Editing a nanobody against a Bacillales rRNA methyltransferase

The target, an rRNA methyltransferase from Bacillales (possibly one domain of it): MWIKGNGRLISITDESRVKFRTNISKSILDQLNKLAIENNTHVNYLIESGLVAVLSEGFISYNKELRPKDRVQYKTTYDKDLLENVKQFAKQHGLFINDVIEYSVKHINLENIKNSAYRNRVE

The starting nanobody, numbered sequentially along the chain: QLQLVESGGGLVQAGGSMRLSCAASRNIGLLRIGWHRQAPGKQRELVAKIGFIVPKYADSVKGRFTISRDNTKNTVYLQMNSLKVEDTAVYYCAAYDFLTGEEYWGQGTQVTVSS

Predicted complex (target, then binder):
């Protein structure tokens, strides 16, 4: 939320987004791009929705033998605090960050997700 | 809609301790919750926040304040130790919904540290 003036309240998320590059399955990225268009949103907001759900549950059942073979470089912005929590979560479970990101896609919640209007207002 | 209600503020002598509570009206599992404060004539500033695992603190309170969350009680706490006169302010609980991007604020609770 933006509030103009000296008493300004500034959304921590808007000021603390960080760029992060990792390798993500191309098939998953294509799926996310389609989903973003269909829901008037952006791939990073979809990924963050899934990550929030996974971190809230505190559980991940990941099969390392099923890691995708089609990973490509993907760079986008994330809420800084969320990304720090994802890094810690991945470490605690002996996983790479992109393992957690890819796992989170099936946990995306589209209800009231951040959209293009939100992004234009705050970014 | 989310309602946040602060409690635990009041008057305390310098060097003392105080614990603030922020009770949420619904499940806080998807939220980043934190405390901000505003002293008279100053801008509101972040004191502490906690997402899921990693807490963060303003430099001015590191080592003295501890934030924690109890998801079963939908409550976030701020333990304030070694209080200083400079800690005198209205303390606000704030929540950020990572999913929707919406922000919520409590009404605030006064903390007054006397020498």
């Amino acid at each position: 939320m933006w509030i103009k003036g000296n008493g300004r309240l500034i959304s921590i998320t808007d000021e603390s987004r960080v760029k992060f590059r990792t390798n993500i399955s191309k098939s998953i990225l294509d799926q996310l791009n389609k989903l973003a268009i269909e829901n008037n949103t952006h791939v990073n907001y979809l990924i963050e929705s899934g990550l929030v759900a996974v971190l809230s549950e505190g559980f991940i059942s990941y099969n390392k033998e099923l890691r995708p073979k089609d990973r490509v470089q993907y760079k986008t912005t994330y809420d800084k605090d969320l990304l720090e929590n994802v890094k810690q979560f991945a470490k605690q479970h002996g996983l790479f960050i992109n393992d957690v990101i890819e796992y989170s896609v099936k946990h995306i919640n589209l209800e009231n997700i951040k959209n293009s209007a939100y992004r234009n207002r705050v970014e | 809609q989310l309602q946040l209600v602060e409690s635990g503020g009041g008057l305390v002598q310098a060097g003392g301790s105080m614990r603030l509570s922020c009770a949420a009206s619904r499940n806080i599992g998807l939220l980043r919750i934190g405390w901000h404060r505003q002293a008279p004539g100053k801008q509101r500033e972040l004191v502490a926040k906690i997402g899921f695992i990693v807490p963060k603190y303003a430099d001015s309170v590191k080592g003295r304040f501890t934030i924690s969350r109890d998801n079963t009680k939908n409550t976030v706490y701020l333990q304030m130790n070694s209080l200083k006169v400079e800690d005198t302010a209205v303390y606000y609980c704030a929540a950020y919904d990572f999913l929707t991007g919406e922000e919520y604020w409590g009404q605030g609770t006064q903390v007054t540290v006397s020498s």

Nothing here was measured in an experiment; structures and binding effects alike are computational predictions.

Round 1. What does p.Gly29Arg + p.Gly51His do to the binder? Prediction: it comes out far ahead and becomes the best design so far. In CDR1, Arg29 trades a backbone hydrogen bond to target Ser56 for packing there and a salt bridge to target Glu57. In CDR2, His51 hydrogen-bonds to target Asp81, where glycine only grazed target Asn85. Both plausibly suit these acidic partners, but the pose also shifts, and neither edit can take sole credit.

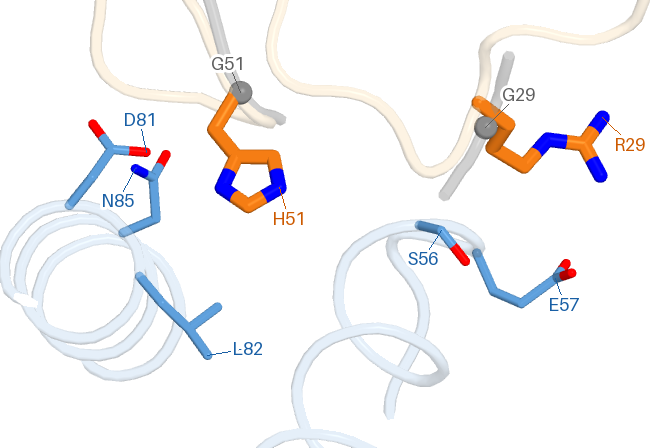
The edits p.Gly29Arg + p.Gly51His, old side chains in gray and new in orange, with target Ser56, Glu57, Asp81 and Asn85 in blue. Only one of the repeated predictions is pictured each time, with dashes for its possible hydrogen bonds; the text follows the consensus of the predictions, so the two can differ.

Round 2. How does p.Phe52Tyr + p.Ile53Leu + p.Leu99Val fare? Prediction: it falls far behind the best design so far. Binder Phe52 had rested against target Val52, Leu55, Ser56 and Asn85, binder Ile53 against target Gln88, Phe89 and Gln92, and binder Leu99 against target Val52 and Asn112. The variant cannot be placed reliably, suggesting that this largely helical surface is sensitive even to conservative edits.

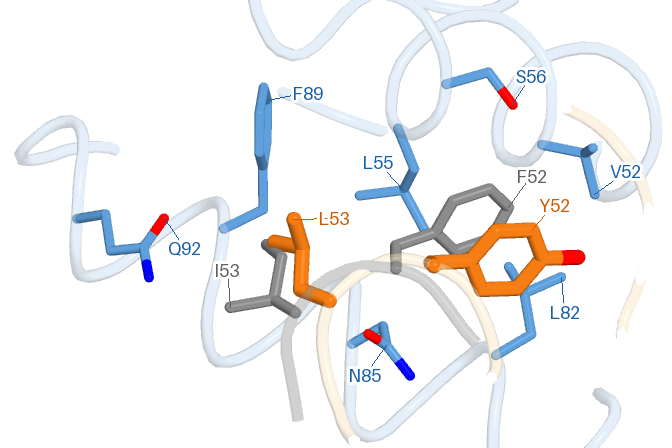
The edits p.Phe52Tyr + p.Ile53Leu with target Val52, Leu55, Asn85 and Phe89.

Round 3. What about p.Arg32His + p.Ile33Ala + p.Leu99Met? Prediction: this variant trails by a wide margin. Arg32, in CDR1, had formed salt bridges with target Asp79 and Asp81. The shorter, mostly neutral histidine engages target Thr13 instead, and the lost charge pairing is a likely cost. As the pose shifts, binder Ala33 makes no lasting contact and Met99 exchanges target Val52 for Ser49.

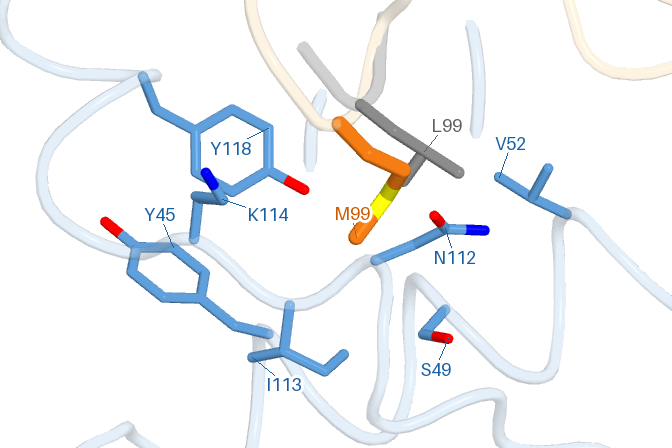
The edit p.Leu99Met with target Ser49, Val52 and Asn112.

Round 4. Where does p.Arg29Tyr + p.Gly34Leu land? Prediction: behind the best design so far. Binder Tyr29 still lies against target Ser56 but cannot form the salt bridge to Glu57. Leu34, in CDR1, adds packing with target Ile12 and Thr13, while binder Arg32 loses its own against Ile12. The added bulk may crowd its neighbors.

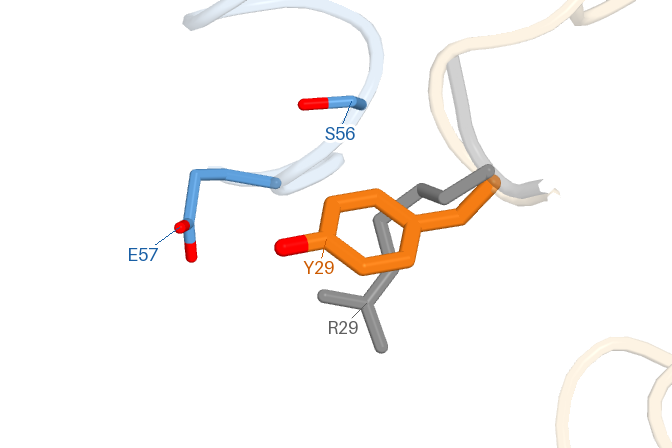
The edit p.Arg29Tyr with target Ser56 and Glu57.

Round 5. What follows from p.Arg32Asn + p.Leu99Pro? Prediction: the pair comes out behind. Binder Asn32 hydrogen-bonds to target Asp81 but lacks the charge for arginine's salt bridges. In CDR3, Pro99 only skims the target where leucine had nestled against target Val52 and Asn112. The pose moves, and either loss could matter.

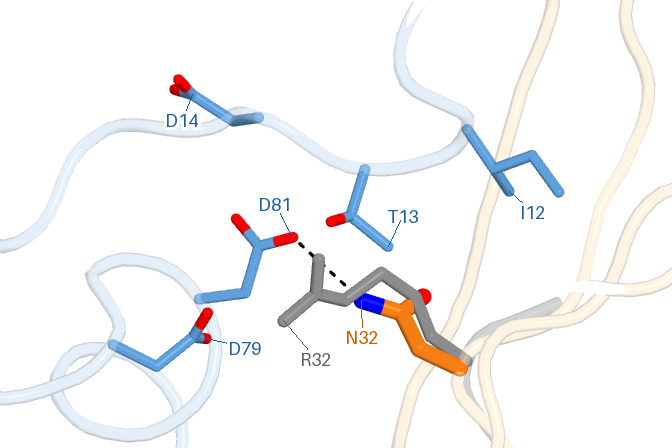
The edit p.Arg32Asn with target Ile12, Asp14, Asp79 and Asp81.

Round 6. How does p.Arg32Tyr + p.Phe52Tyr compare? Prediction: it finishes far behind. Binder Tyr32 meets target Thr13 and hydrogen-bonds to Asp79, again replacing salt bridges with neutral contacts. Binder Tyr52 keeps most of phenylalanine's packing but loses target Ser56, and its hydroxyl may sit poorly beside this nonpolar patch.

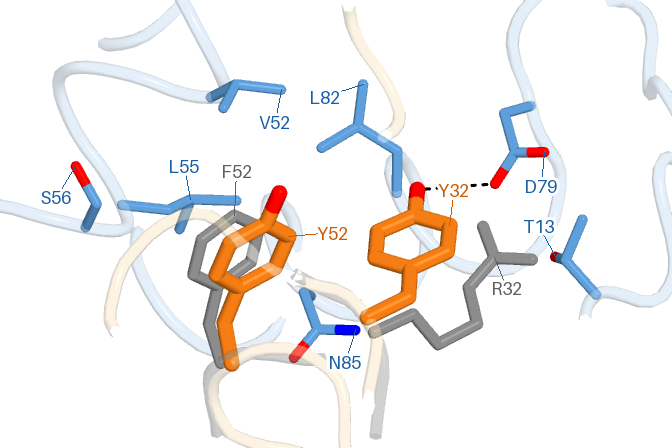
The edits p.Arg32Tyr + p.Phe52Tyr with target Thr13, Val52, Leu55 and Asp79.

Round 7. What happens with p.Ile33Asp + p.Leu99His? Prediction: the design drops far behind. Binder His99 contacts target Ser49 in place of Val52, and in the shifted pose binder Arg29 and Leu30 leave target Ser56. Binder Ile33 had hardly reached the target, and Asp33 has no stable contact, so any harm there may come from putting a charge into the nanobody's own packing.

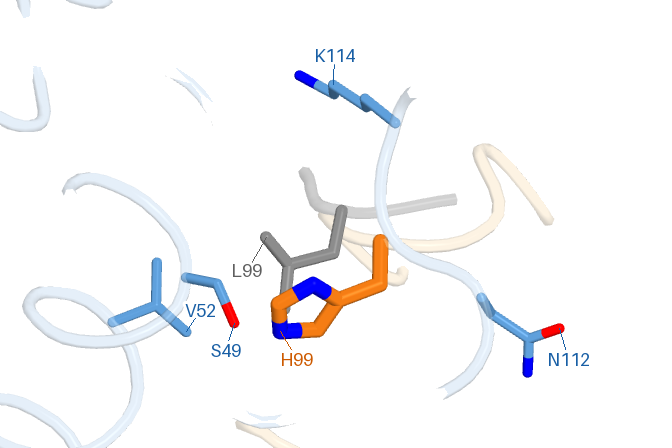
The edit p.Leu99His with target Ser49, Val52 and Asn112.

Round 8. What is the effect of p.Gly34Arg + p.Val54Ile? Prediction: it puts the variant behind. Binder Arg34 gains a salt bridge to target Asp14, and Ile54, in CDR2, leans on target Glu84 instead of Gln88. However, the pose shifts and binder Arg32 loses packing against target Ile12 and Asp81. The new salt bridge may not repay that disturbance.

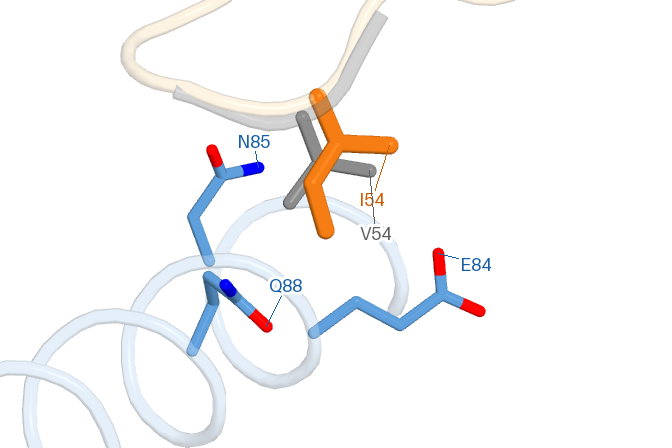
The edit p.Val54Ile with target Glu84, Asn85 and Gln88.

Round 9. How does p.Phe52Gly + p.Ile53Gln turn out? Prediction: far behind, with no dependable binding pose. Glycine removes the ring that covered target Val52 and Leu55, while glutamine puts a polar group where isoleucine met target Phe89. Together they probably strip CDR2 of its hydrophobic hold.

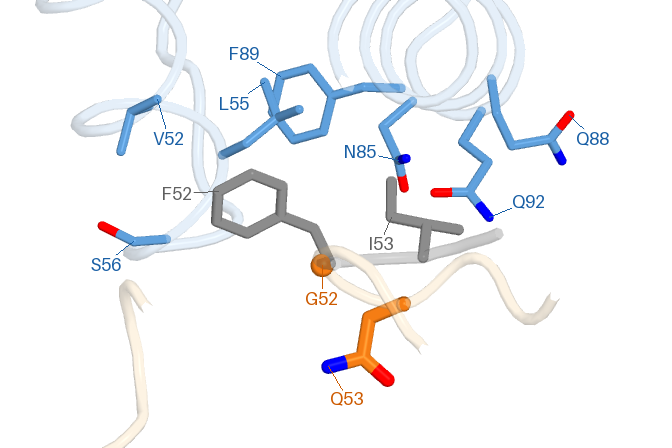
The edits p.Phe52Gly + p.Ile53Gln, laid onto the earlier design's pose, with target Val52, Leu55, Asn85 and Phe89.

Round 10. What comes of p.Ile33Val + p.Phe52Ile + p.Tyr96Thr? Prediction: the combination lands far behind. Binder Ile52 retains target Val52 and Leu55 but misses Ser56 and Asn85. In CDR3, Thr96 gives up tyrosine's packing across target Ile12, Thr13 and Glu15. Binder Val33 has no lasting contact, and the pose shifts. The smaller side chains may not span what the rings covered.

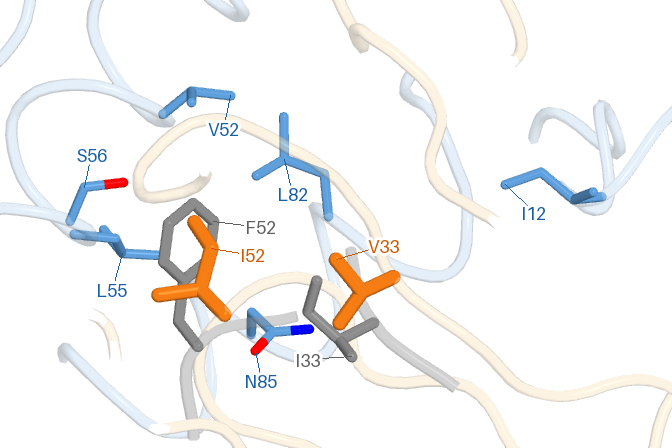
The edits p.Ile33Val + p.Phe52Ile with target Ile12, Val52, Leu55 and Asn85.

Round 11. Where does p.Arg29Gly + p.Ile33Leu + p.Thr100Ser stand? Prediction: about level, so the round 1 design stays. Binder Gly29 swaps the salt bridge to target Glu57 for a backbone hydrogen bond to Ser56, while binder positions 33 and 100 have little contact before or after. Arg29 thus looks dispensable, hinting that His51 mattered more in round 1, although its hydrogen bond to target Asp81 also disappears here without evident cost.

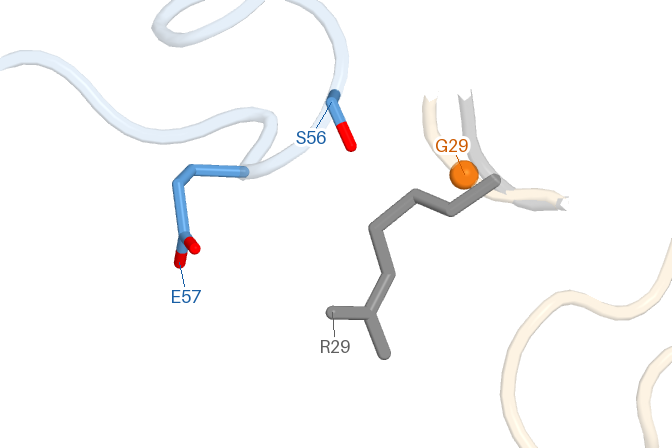
The edit p.Arg29Gly with target Ser56 and Glu57.

Round 12. What does p.Leu30Thr + p.Tyr96Phe do? Prediction: it comes out ahead, and both edits are carried forward. Thr30, in CDR1, stays against target Val52 but releases Ser56. Binder Phe96 keeps the ring's packing with target Ile12, Thr13 and Glu15 while shedding the hydrogen bond to Glu15. These contacts do not explain the gain.

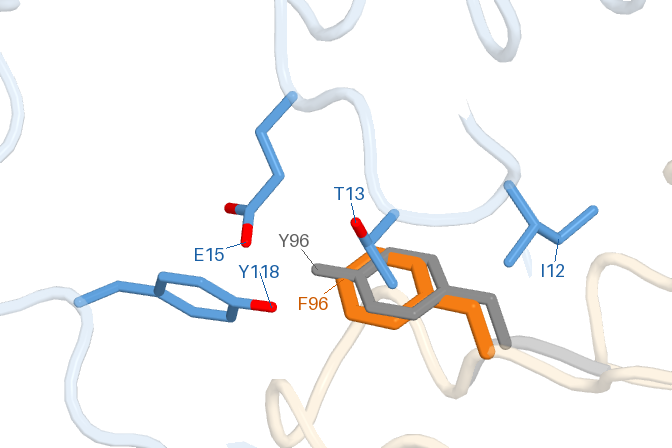
The edit p.Tyr96Phe with target Ile12, Thr13 and Glu15.

Round 13. How does p.Phe52His + p.Thr100Arg fare? Prediction: it ends far behind the round 12 design, and no trustworthy pose emerges. Histidine is smaller and more polar than phenylalanine, probably a poor match for target Val52 and Leu55. Binder Thr100 only brushed target Tyr118, but a bulky, charged replacement could also contribute.

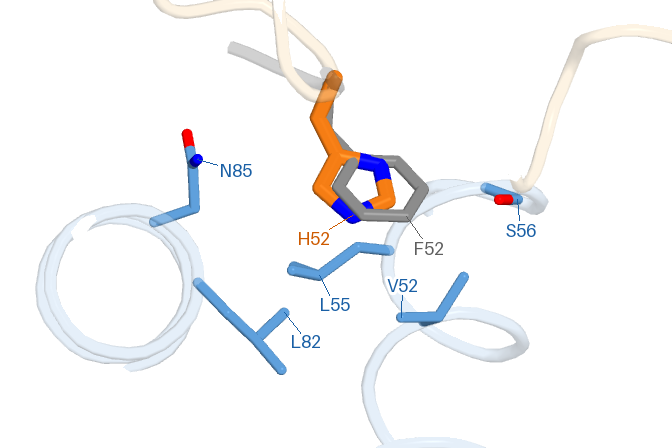
The edit p.Phe52His with target Val52, Leu55 and Leu82.

Round 14. What about p.Val54Ile + p.Phe96Tyr? Prediction: roughly a tie, and neither edit is kept. Binder Ile54 adds contact with target Glu84 and Tyr96 regains its hydrogen bond to target Glu15, while binder His51 and Ile53 lose their links to target Asp81 and Gln92, respectively. Unless the edits offset each other, this points toward Thr30 as the benefit in round 12 and Arg34 as the cost in round 8.

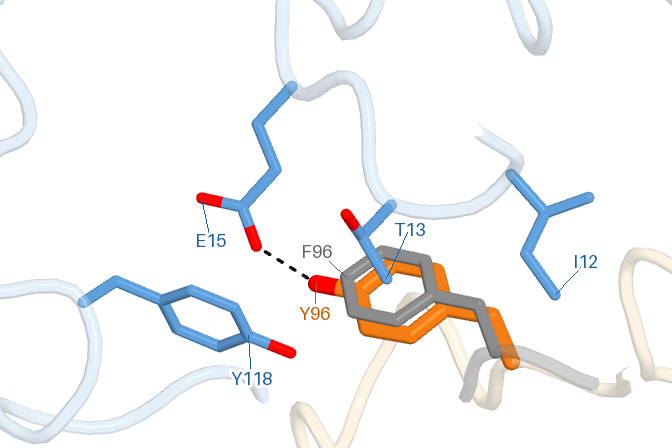
The edit p.Phe96Tyr with target Ile12, Thr13 and Glu15.

Round 15. What happens with p.Arg32Val + p.Val54Thr + p.Lys56Phe? Prediction: the variant comes out far behind and has no reliable placement. It removes the charges that paired binder Arg32 with target Asp79 and Asp81, and binder Lys56 with target Glu84. That probably hurts on so acidic a surface, though binder Thr54 also adds polarity where valine lay against target Asn85 and Gln88.

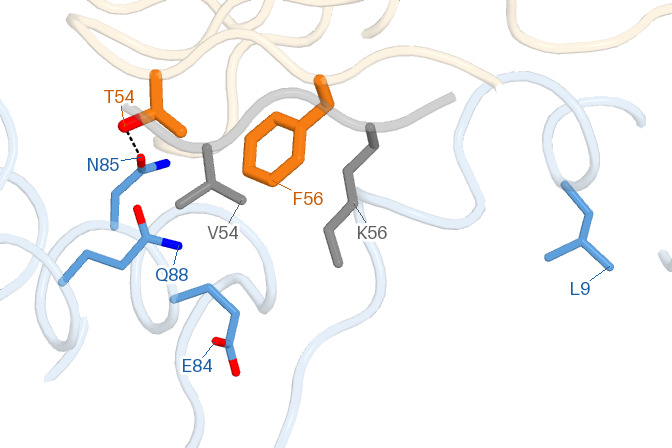
The edits p.Val54Thr + p.Lys56Phe with target Glu84, Asn85 and Gln88.

Round 16. How does p.Arg29Gly + p.Ile33Val + p.Thr100Gln compare? Prediction: it moves ahead and becomes the best design so far. Gln100, in CDR3, hydrogen-bonds to target Asn112, plausibly because its amide reaches farther than threonine can, and neighboring Leu99 picks up target Glu48. Binder Gly29 again trades target Glu57 for a backbone hydrogen bond to Ser56, while binder Val33 remains at the fringe. Their separate contributions are unresolved.

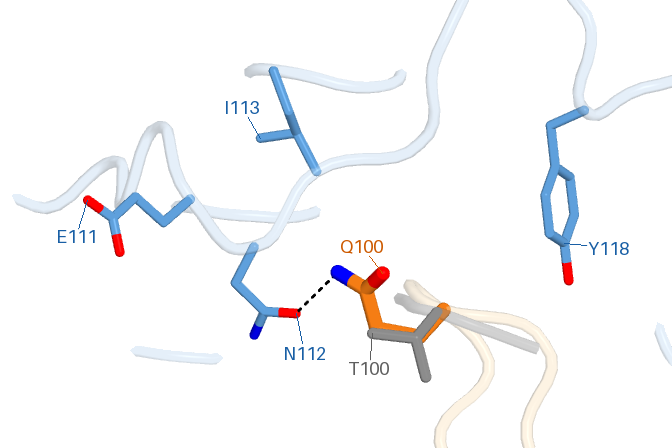
The edit p.Thr100Gln with target Asn112 and Tyr118.

Round 17. Where does p.Gly29Arg + p.Pro55Ala + p.Gln100Thr land? Prediction: behind the round 16 design. Binder Arg29 recovers the salt bridge to target Glu57, but the hydrogen bonds to target Ser56 and Asn112 are gone. This fits a benefit from binder Gly29, Gln100 or both. Binder position 55 has no lasting target contact either way, though losing proline could loosen CDR2.

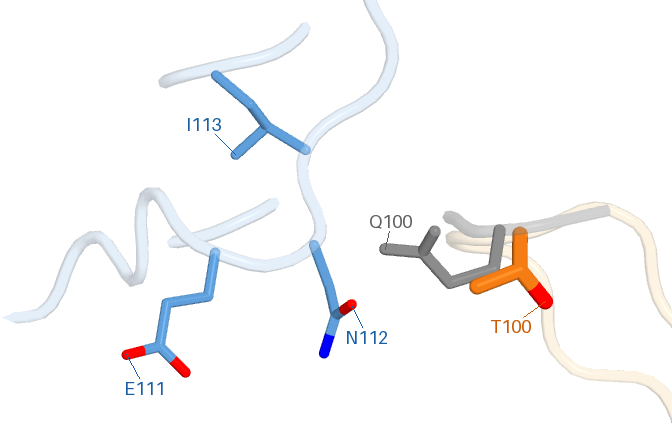
The edit p.Gln100Thr with target Glu111, Asn112 and Ile113.

The round 16 design is the best overall. It comes out far ahead of the start in the prediction, with a confidently modelled interface, and carries p.Leu30Thr + p.Ile33Val + p.Gly51His + p.Tyr96Phe + p.Thr100Gln.

Its sequence: QLQLVESGGGLVQAGGSMRLSCAASRNIGTLRVGWHRQAPGKQRELVAKIHFIVPKYADSVKGRFTISRDNTKNTVYLQMNSLKVEDTAVYYCAAFDFLQGEEYWGQGTQVTVSS

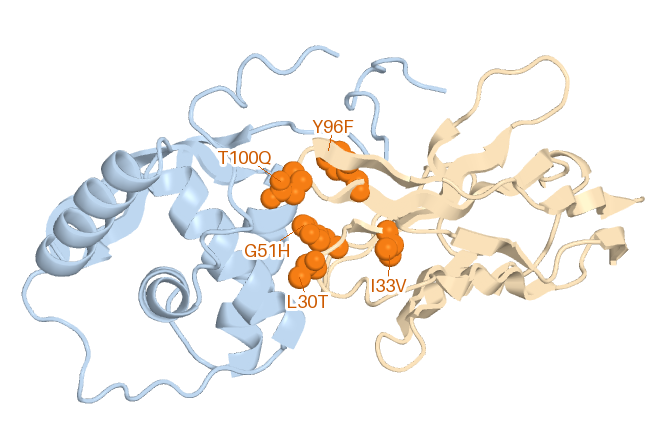
The whole final complex, with the target in pale blue, the binder in pale orange and side chains that differ from the start as orange spheres.

So what does this target want from a binder? The predictions favor nonpolar side chains against its helices: binder Phe52 over target Val52, Leu55 and Leu82, binder Ile53 against target Phe89, and binder Phe98 and Leu99 around target Val52. The CDR2 backbone hydrogen-bonds to target Asn85, and valine or isoleucine appears acceptable at binder position 54.

At the target's acidic patch, they favor positive or hydrogen-bonding partners: above all binder Arg32 for target Asp79 and Asp81, along with binder His51 for Asp81 and binder Lys56 for Glu84. They also favor an aromatic ring at binder position 96, over target Ile12, Thr13 and Glu15. The leading combination adds binder Gly29, Thr30 and Gln100, the last reaching target Asn112.

The predictions argue against replacing binder Arg32, Phe52, Ile53 or Leu99, adding bulk at position 34, or placing a charge at position 33. Because every round combines edits, these preferences are inferred from patterns across the variants.